Nanobody variants against Meloidogyne major sperm protein

The target is major sperm protein from Meloidogyne.

Target sequence: MALNIDPPASTFDSVKGGLNKHTIVNTTDKRHAFKIKCSNNMFYRVSSVYGFVDPNGKKPIDVHRLPGGSPGADRFVVQWAEVPAEESDPKAPFLAQAQSGEVVFNVTANPAGTNSAAANSAAAPPAAEEKKE

Starting nanobody sequence: ELQLVESGGGLVQAGGSLTVSCAASGFISNLWYEGWSRQAPGKERELVAAIILGRIISYADTVKGRFTISRDNAKNTLYLQMNSLKPEDTAMYYCAKAFLTGNDVYLYWGQGTQVTVSG

Backbone model:
């Protein structure tokens, strides 16, 4: 497994959504390009759909689930291809269908029963207290 | 308390244009999400357009190229410009804003503005 995702899964409130931070980890001595696919492009977005990970390097990936959805399970697939140092286009290996591996990353949207945010919405953070002049 | 009020809905002929607005009362500096969703009778609410972290703009495939989301920071107002309207765009349009604090999400919805597109 050339690339791994850490944490290897993600969980969200289905109605509120949220932002969970993940990292693509390259455990090899080879530079890789990656492509991220999702089974539910209605509610999920990622900070980078294509990119590179240096040898023995890491790439932060933010996973957003947008508000207004329903409970369910979905998948991201992180495809990867080894690339030379001079490759400047992370899409090229995938347009050529030259990917050499992939890993599945599961996401779960739970029912809106974790309602601490509804009480916290009544006490929304005061902007003035967080910015001192 | 943050309140969201949509306006600008109405009846428009197919092919026409309409802009809906979402005025916010109150301001919070850690905005994560602001967007438009719509709900037609007998259907589930669906995302239409969103601005994430003030910079990532996303559209539903059914509205790409016809709708434009934008924000006026001075007026604390979110807009949806709708061009080339079709009868299937008929729905109640809701704005939403969400803020992140720690691990919590604070989500606010407006009450909606009706858009009706006649063929």
């Amino acid at each position: 497994m050339a690339l791994n995702i850490d944490p290897p899964a993600s969980t969200f409130d289905s109605v509120k959504g949220g932002l969970n931070k993940h990292t693509i980890v390259n455990t090899t001595d080879k530079r890789h390009a990656f492509k991220i696919k999702c089974s539910n492009n209605m509610f999920y977005r990622v900070s980078s759909v294509y990119g590179f990970v240096d040898p023995n390097g890491k790439k932060p990936i933010d996973v957003h689930r947008l508000p207004g959805g329903s409970p369910g399970a979905d998948r991201f697939v992180v495809q990867w291809a080894e690339v030379p140092a001079e490759e400047s286009d992370p899409k090229a290996p995938f347009l050529a269908q030259a990917q050499s591996g992939e890993v599945v990353f599961n996401v779960t949207a739970n029912p809106a029963g974790t309602n601490s945010a509804a009480a916290n919405s009544a006490a929304a953070p005061p902007a003035a207290e967080e910015k001192k002049e | 308390e943050l309140q969201l009020v949509e306006s600008g809905g109405g009846l428009v002929q197919a092919g026409g244009s309409l802009t809906v607005s979402c005025a916010a009362s109150g301001f919070i500096s850690n905005l994560w999400y602001e967007g438009w969703s719509r709900q037609a009778p007998g259907k589930e609410r669906e995302l239409v357009a969103a601005i994430i972290l003030g910079r990532i703009i996303s559209y539903a495939d059914t509205v790409k190229g016809r709708f434009t989301i934008s924000r006026d920071n001075a007026k604390n107002t979110l807009y949806l410009q709708m061009n080339s309207l079709k009868p299937e765009d008929t729905a109640m349009y809701y704005c939403a804003k969400a803020f992140l604090t720690g691990n919590d999400v604070y989500l606010y919805w407006g009450q909606g503005t009706q858009v009706t597109v006649s063929g």

All structures and outcomes described here are computed predictions, and none has been measured in an experiment.

Q: What happens when the starting nanobody takes I28T in CDR1 and I52L in CDR2?

A: The variant is predicted to bind better and becomes the parent, the design on which further substitutions are made. Binder Ile52 rests against target Leu66 alone, whereas Leu52, in a shifted pose, also reaches target Arg45 and His64. Moving the side chain's branch outward may fit this patch better. Binder position 28 has no consistent contact before or after, though its contribution cannot be separated out.

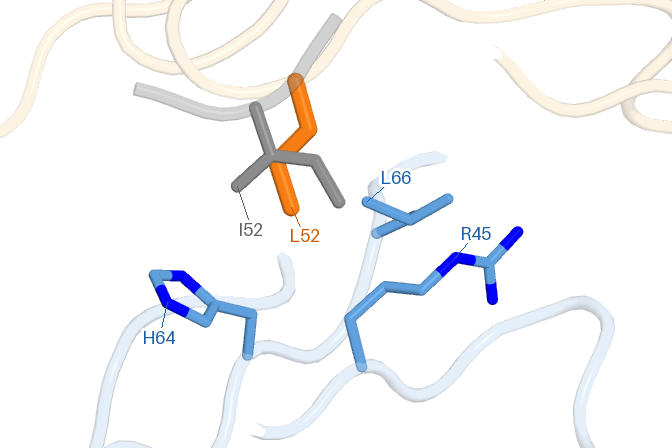
I52L beside target Arg45, His64 and Leu66, with the old side chain gray, the new one orange and target residues blue. Only one of the repeated predictions is pictured each time, with dashes for its possible hydrogen bonds; the text counts only contacts that most of the models share.

Q: How does the parent respond to W32L in CDR1 with Y106R in CDR3?

A: The pair is strongly disfavored by the calculation. The parent's Trp32 lies against target Gly18, Arg65 and Pro67 and hydrogen-bonds to His64, while its Tyr106 makes no lasting contact. Leucine lacks tryptophan's broad ring and side-chain hydrogen-bond donor, a plausible cause, but the variant has no reliable pose to confirm it.

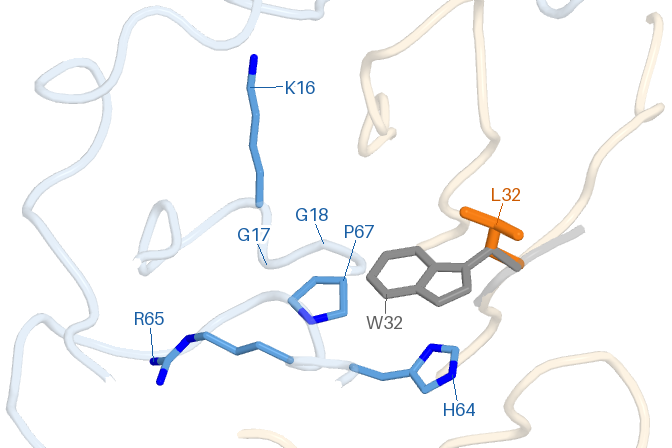
W32L laid onto the parent's pose, near target Gly18, His64, Arg65 and Pro67.

Q: What does Y106T in CDR3 do alone?

A: Predicted binding is about the same, so the parent stays. Neither tyrosine nor threonine holds a steady contact here, although the pose moves and binder Leu107 loses touch with target Lys16. The ring seems dispensable, which points toward W32L as the previous variant's problem without clearing the arginine.

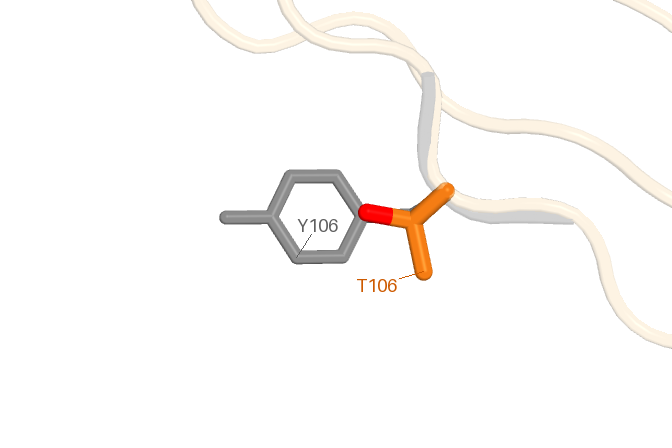
Y106T with the parent laid onto the new pose and no target residue close enough to draw.

Q: What follows from T28F in CDR1 and Y108N in CDR3?

A: The calculation is essentially indifferent, and neither is kept. Binder position 28 still has no regular partner. As the pose shifts, binder position 108 loses its packing on target Ala122, and binder Trp32 gains packing on target His64. These changes may offset each other, or both may matter little.

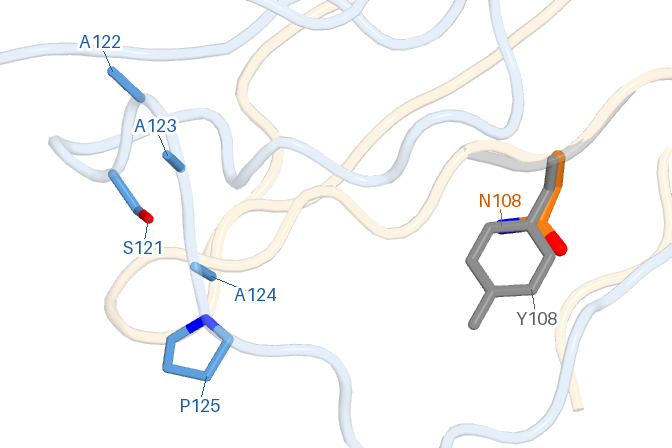
Y108N beside the target stretch from Ser121 to Pro125.

Q: How does Y33F in CDR1 fare?

A: This substitution is computed to be favorable and joins the parent. The pose adjusts, but binder Phe33 sits against target Leu66 and Pro67 just as tyrosine does, so the contacts alone do not explain the gain. Only a hydroxyl is removed, and these nonpolar loop residues may prefer a ring with no polar group to accommodate.

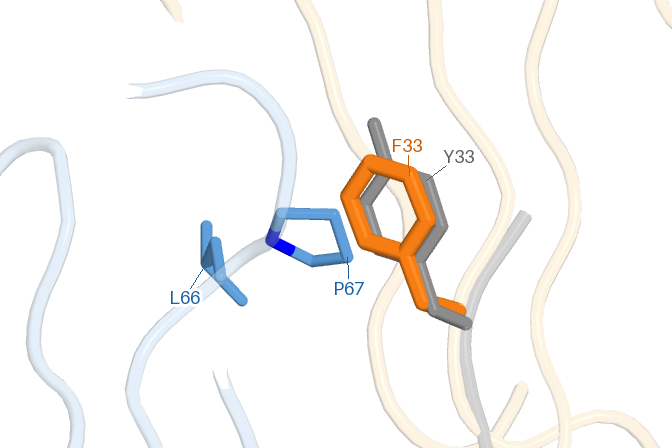
Y33F next to target Leu66 and Pro67.

Q: What about A50R and Y59F together in CDR2?

A: The variant is predicted to bind far worse. In the parent, Ala50 grazes target Leu66 and Tyr59 grazes target Met42. A long, charged arginine may not fit beside the hydrophobic Leu66. However, the variant cannot be placed with confidence, and the lost tyrosine hydroxyl could also matter.

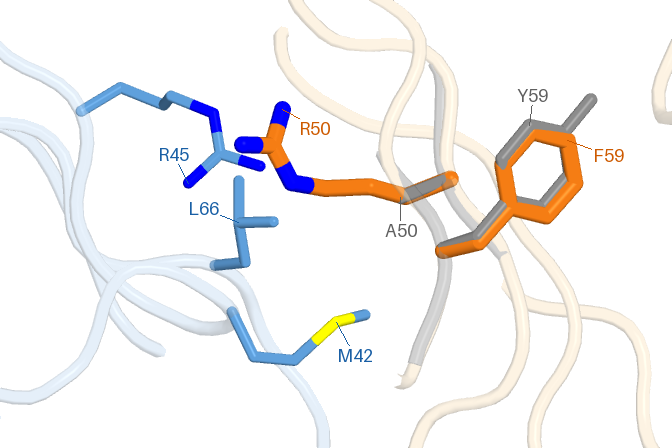
A50R and Y59F laid onto the parent's pose, with target Met42, Arg45 and Leu66.

Q: How do Y59M in CDR2 and A98I in CDR3 compare with the parent?

A: Together they are computed to be highly unfavorable, and no dependable pose emerges. Binder Tyr59 only brushes target Met42, as binder Ala98 does target Pro67. Isoleucine could crowd that proline. Yet both variants that replace Tyr59 do badly, so the tyrosine may matter more than its light contact suggests.

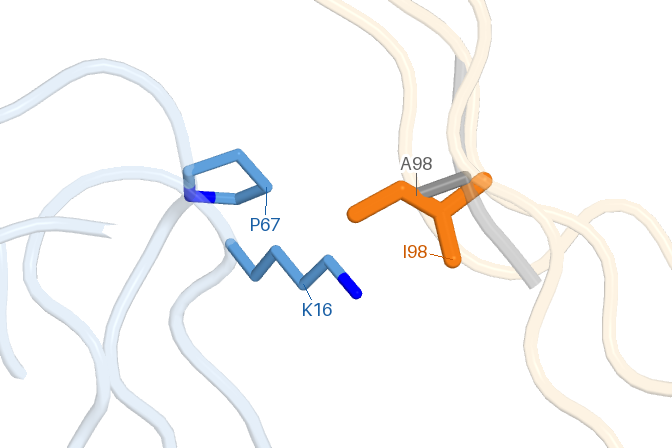
A98I superimposed on the parent's pose, near target Lys16 and Pro67.

Q: What is the effect of L52Y in CDR2 with L100Y in CDR3?

A: The calculation heavily disfavors them. Binder Leu52 fits against target Arg45, His64 and Leu66, and binder Leu100 against target Leu19. Tyrosine is larger, more rigid and more polar, so it may disrupt either patch. With both changed and no trustworthy pose, the cause remains open.

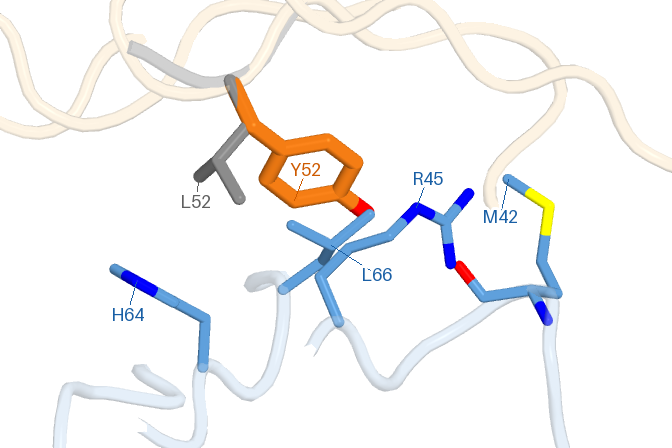
L52Y laid onto the parent's pose, among target Met42, Arg45, His64 and Leu66.

Q: What does W32Q in CDR1 do by itself?

A: Predicted binding is far worse, with no convincing pose. The parent's Trp32 spans target Gly18, His64, Arg65 and Pro67 and hydrogen-bonds to His64. Glutamine can also form hydrogen bonds, so the result suggests that this ability is not enough without the wide, flat ring.

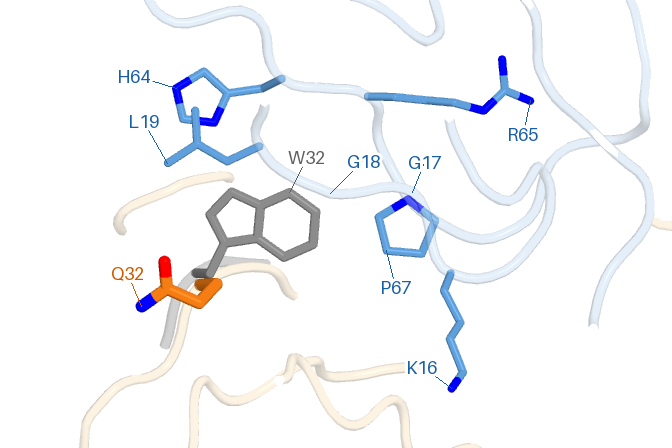
W32Q overlaid on the parent's pose, with target Gly18, His64, Arg65 and Pro67.

Q: And W32D, at the same position?

A: It is computed to be very unfavorable and leaves the pose unresolved. Aspartate is probably too short to cover the target surface from Gly18 to Pro67, and its charge would be costly to bury. Target Arg65 apparently offers no rescue. Every replacement tried for binder Trp32 removes the aromatic surface, the likeliest shared explanation.

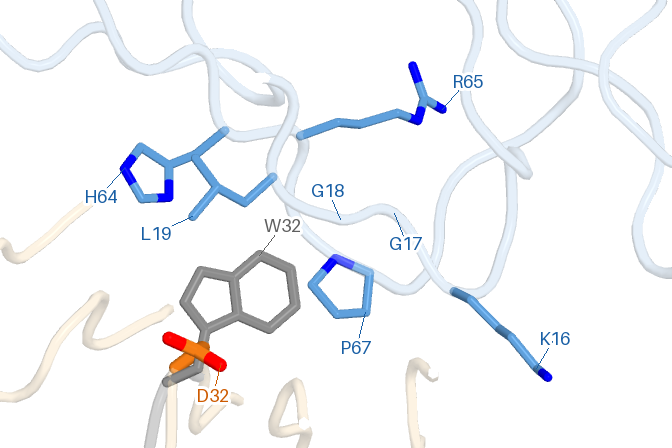
W32D overlaid on the parent's pose, with target Gly18, His64, Arg65 and Pro67.

Q: What comes of S58E in CDR2 and V105D in CDR3?

A: This variant is predicted to bind much worse and has no reliable pose. Binder Ser58 hydrogen-bonds to target Arg45, and binder Val105 leans on target Lys16. Acids might seem natural partners for both, but salt bridges need suitable geometry. Glutamate may be too long, or aspartate may spoil packing along the lysine's hydrocarbon stem.

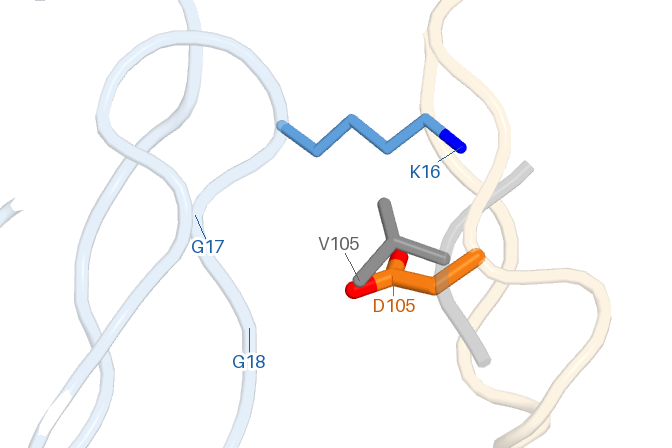
V105D laid onto the parent's pose, beside target Lys16, Gly17 and Gly18.

Q: How do N103Y and L107V, both in CDR3, turn out?

A: They are sharply disfavored by the calculation, which finds no confident placement. The parent's Asn103 only skims target Leu19, while its Leu107 contacts target Val15 and Pro67. The shorter valine may fail to bridge those residues, or the tyrosine may be too bulky near Leu19.

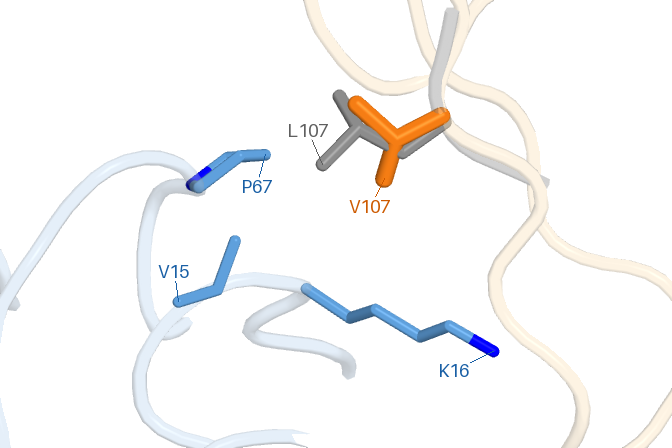
L107V superimposed on the parent's pose, with target Val15, Lys16 and Pro67.

Q: What changes with V105T in CDR3?

A: The variant is predicted to bind worse. In a shifted pose, binder Thr105 keeps valine's contact with target Lys16 and adds a hydrogen bond to the backbone of target Gly17. The two side chains are similar in shape, so the new bond perhaps fails to repay the cost of taking a hydroxyl out of water.

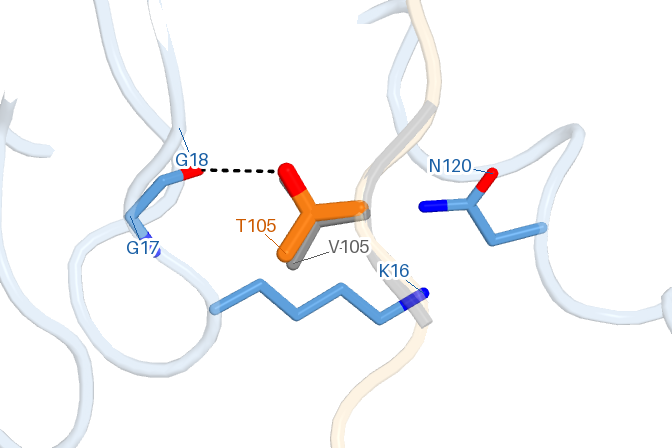
V105T with the parent laid onto the new pose, near target Lys16, Gly17, Gly18 and Asn120.

Q: Where do L53K and I56F in CDR2 leave the design?

A: The pair is computed to be strongly unfavorable. The pose moves, binder Lys53 grazes target His64 as leucine does, and binder Phe56 loses isoleucine's faint contact with target Arg45. These small differences do not account for so large a drop.

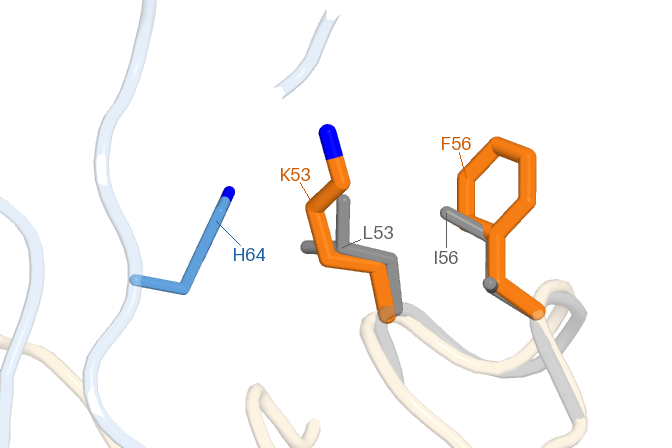
L53K and I56F with the parent laid onto the new pose, showing target His64.

Q: What results from S58T in CDR2 with T101R in CDR3?

A: The variant is favored by the calculation, and both substitutions are carried forward. With the pose shifted, binder Thr58 retains serine's hydrogen bond to target Arg45 and adds packing against target Met42 and Arg45, plausibly through its extra methyl group. Binder position 101 has no stable contact in either form, but neither substitution is tested alone.

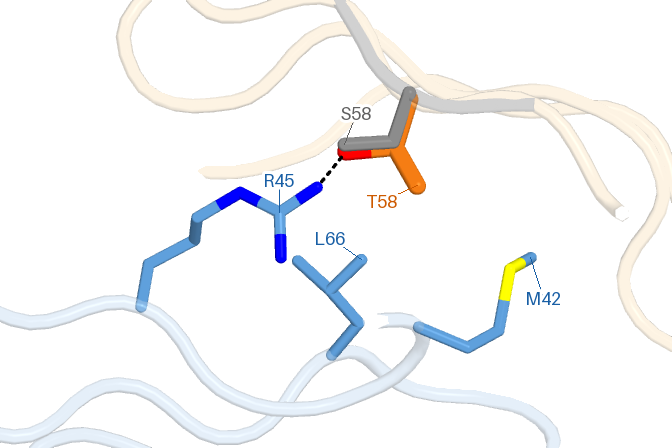
S58T with the parent laid onto the new pose, beside target Met42, Arg45 and Leu66.

Q: How does this parent take F33M in CDR1 and I56R in CDR2?

A: Binding is predicted to be far worse. Binder Met33 keeps phenylalanine's contact with target Pro67 but loses Leu66. Where binder Ile56 brushes target Arg45, Arg56 hydrogen-bonds to the backbone of target Val46. In the altered pose, binder Trp32 gains target Gly17 and Leu19, and the backbone of binder Tyr59 hydrogen-bonds to target Arg45. However, binder Leu47 loses target Met42 and Phe43, and binder Thr58 also loses Met42. The lost hydrophobic packing seems to outweigh the gains, though either substitution could be responsible.

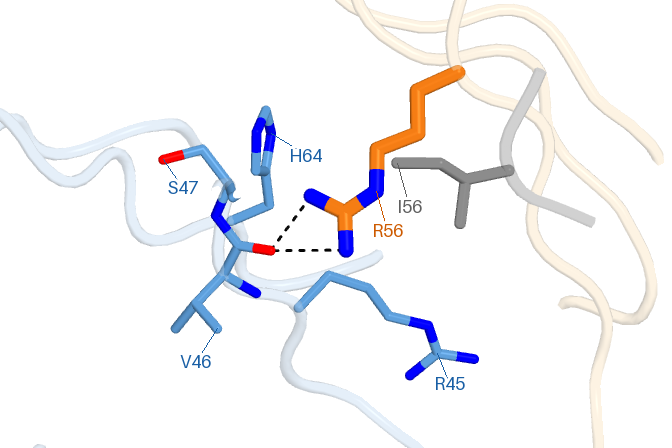
I56R near target Arg45, Val46, Ser47 and His64.

The best design in the series carries I28T, Y33F, I52L, S58T and T101R. It is predicted to bind far better than the starting nanobody, and its interface is modelled with confidence.

Final sequence: ELQLVESGGGLVQAGGSLTVSCAASGFTSNLWFEGWSRQAPGKERELVAAILLGRIITYADTVKGRFTISRDNAKNTLYLQMNSLKPEDTAMYYCAKAFLRGNDVYLYWGQGTQVTVSG

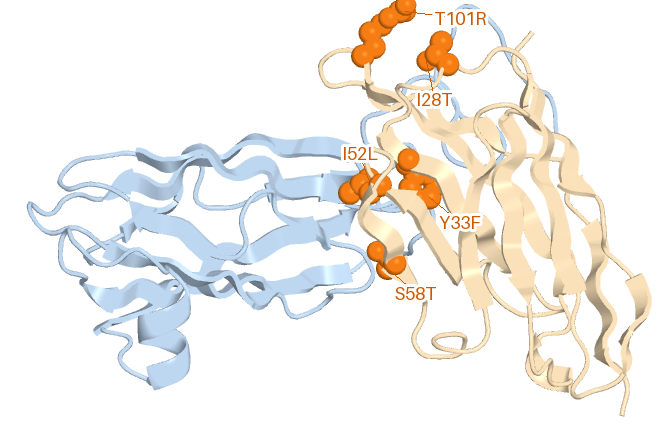
The whole final complex, with the target pale blue, the binder pale orange and side chains that differ from the start as orange spheres.

Against this target, the predictions favor aromatic and aliphatic packing around the stretch from His64 to Pro67. Binder position 32 calls for tryptophan, with its broad ring and hydrogen bond to target His64, and position 33 prefers phenylalanine to tyrosine against target Leu66 and Pro67. Binder Leu52 and Thr58 appear to suit the surface around target Arg45, though each arrives with a second substitution. At binder position 105, valine is preferred to threonine beside target Lys16.

The favored design also keeps binder Leu100 on target Leu19 and binder Leu107 on target Val15 and Pro67. Its framework supplies contacts that no substitution tests directly: Leu47 with target Met42, Phe43 and Leu66, Ala60 with target Met42, Trp109 with target Gly68, and a hydrogen bond from Glu44 to target Ser70.

The predictions argue against replacing binder Trp32 or trading nonpolar packing for extra hydrogen bonds. Less certainly, because the evidence comes from paired substitutions, they discourage enlarging binder Ala50, Ala98, Leu52 or Leu100, shortening Leu107, replacing Ile56 or Tyr59, and adding acids merely because a target lysine or arginine is nearby.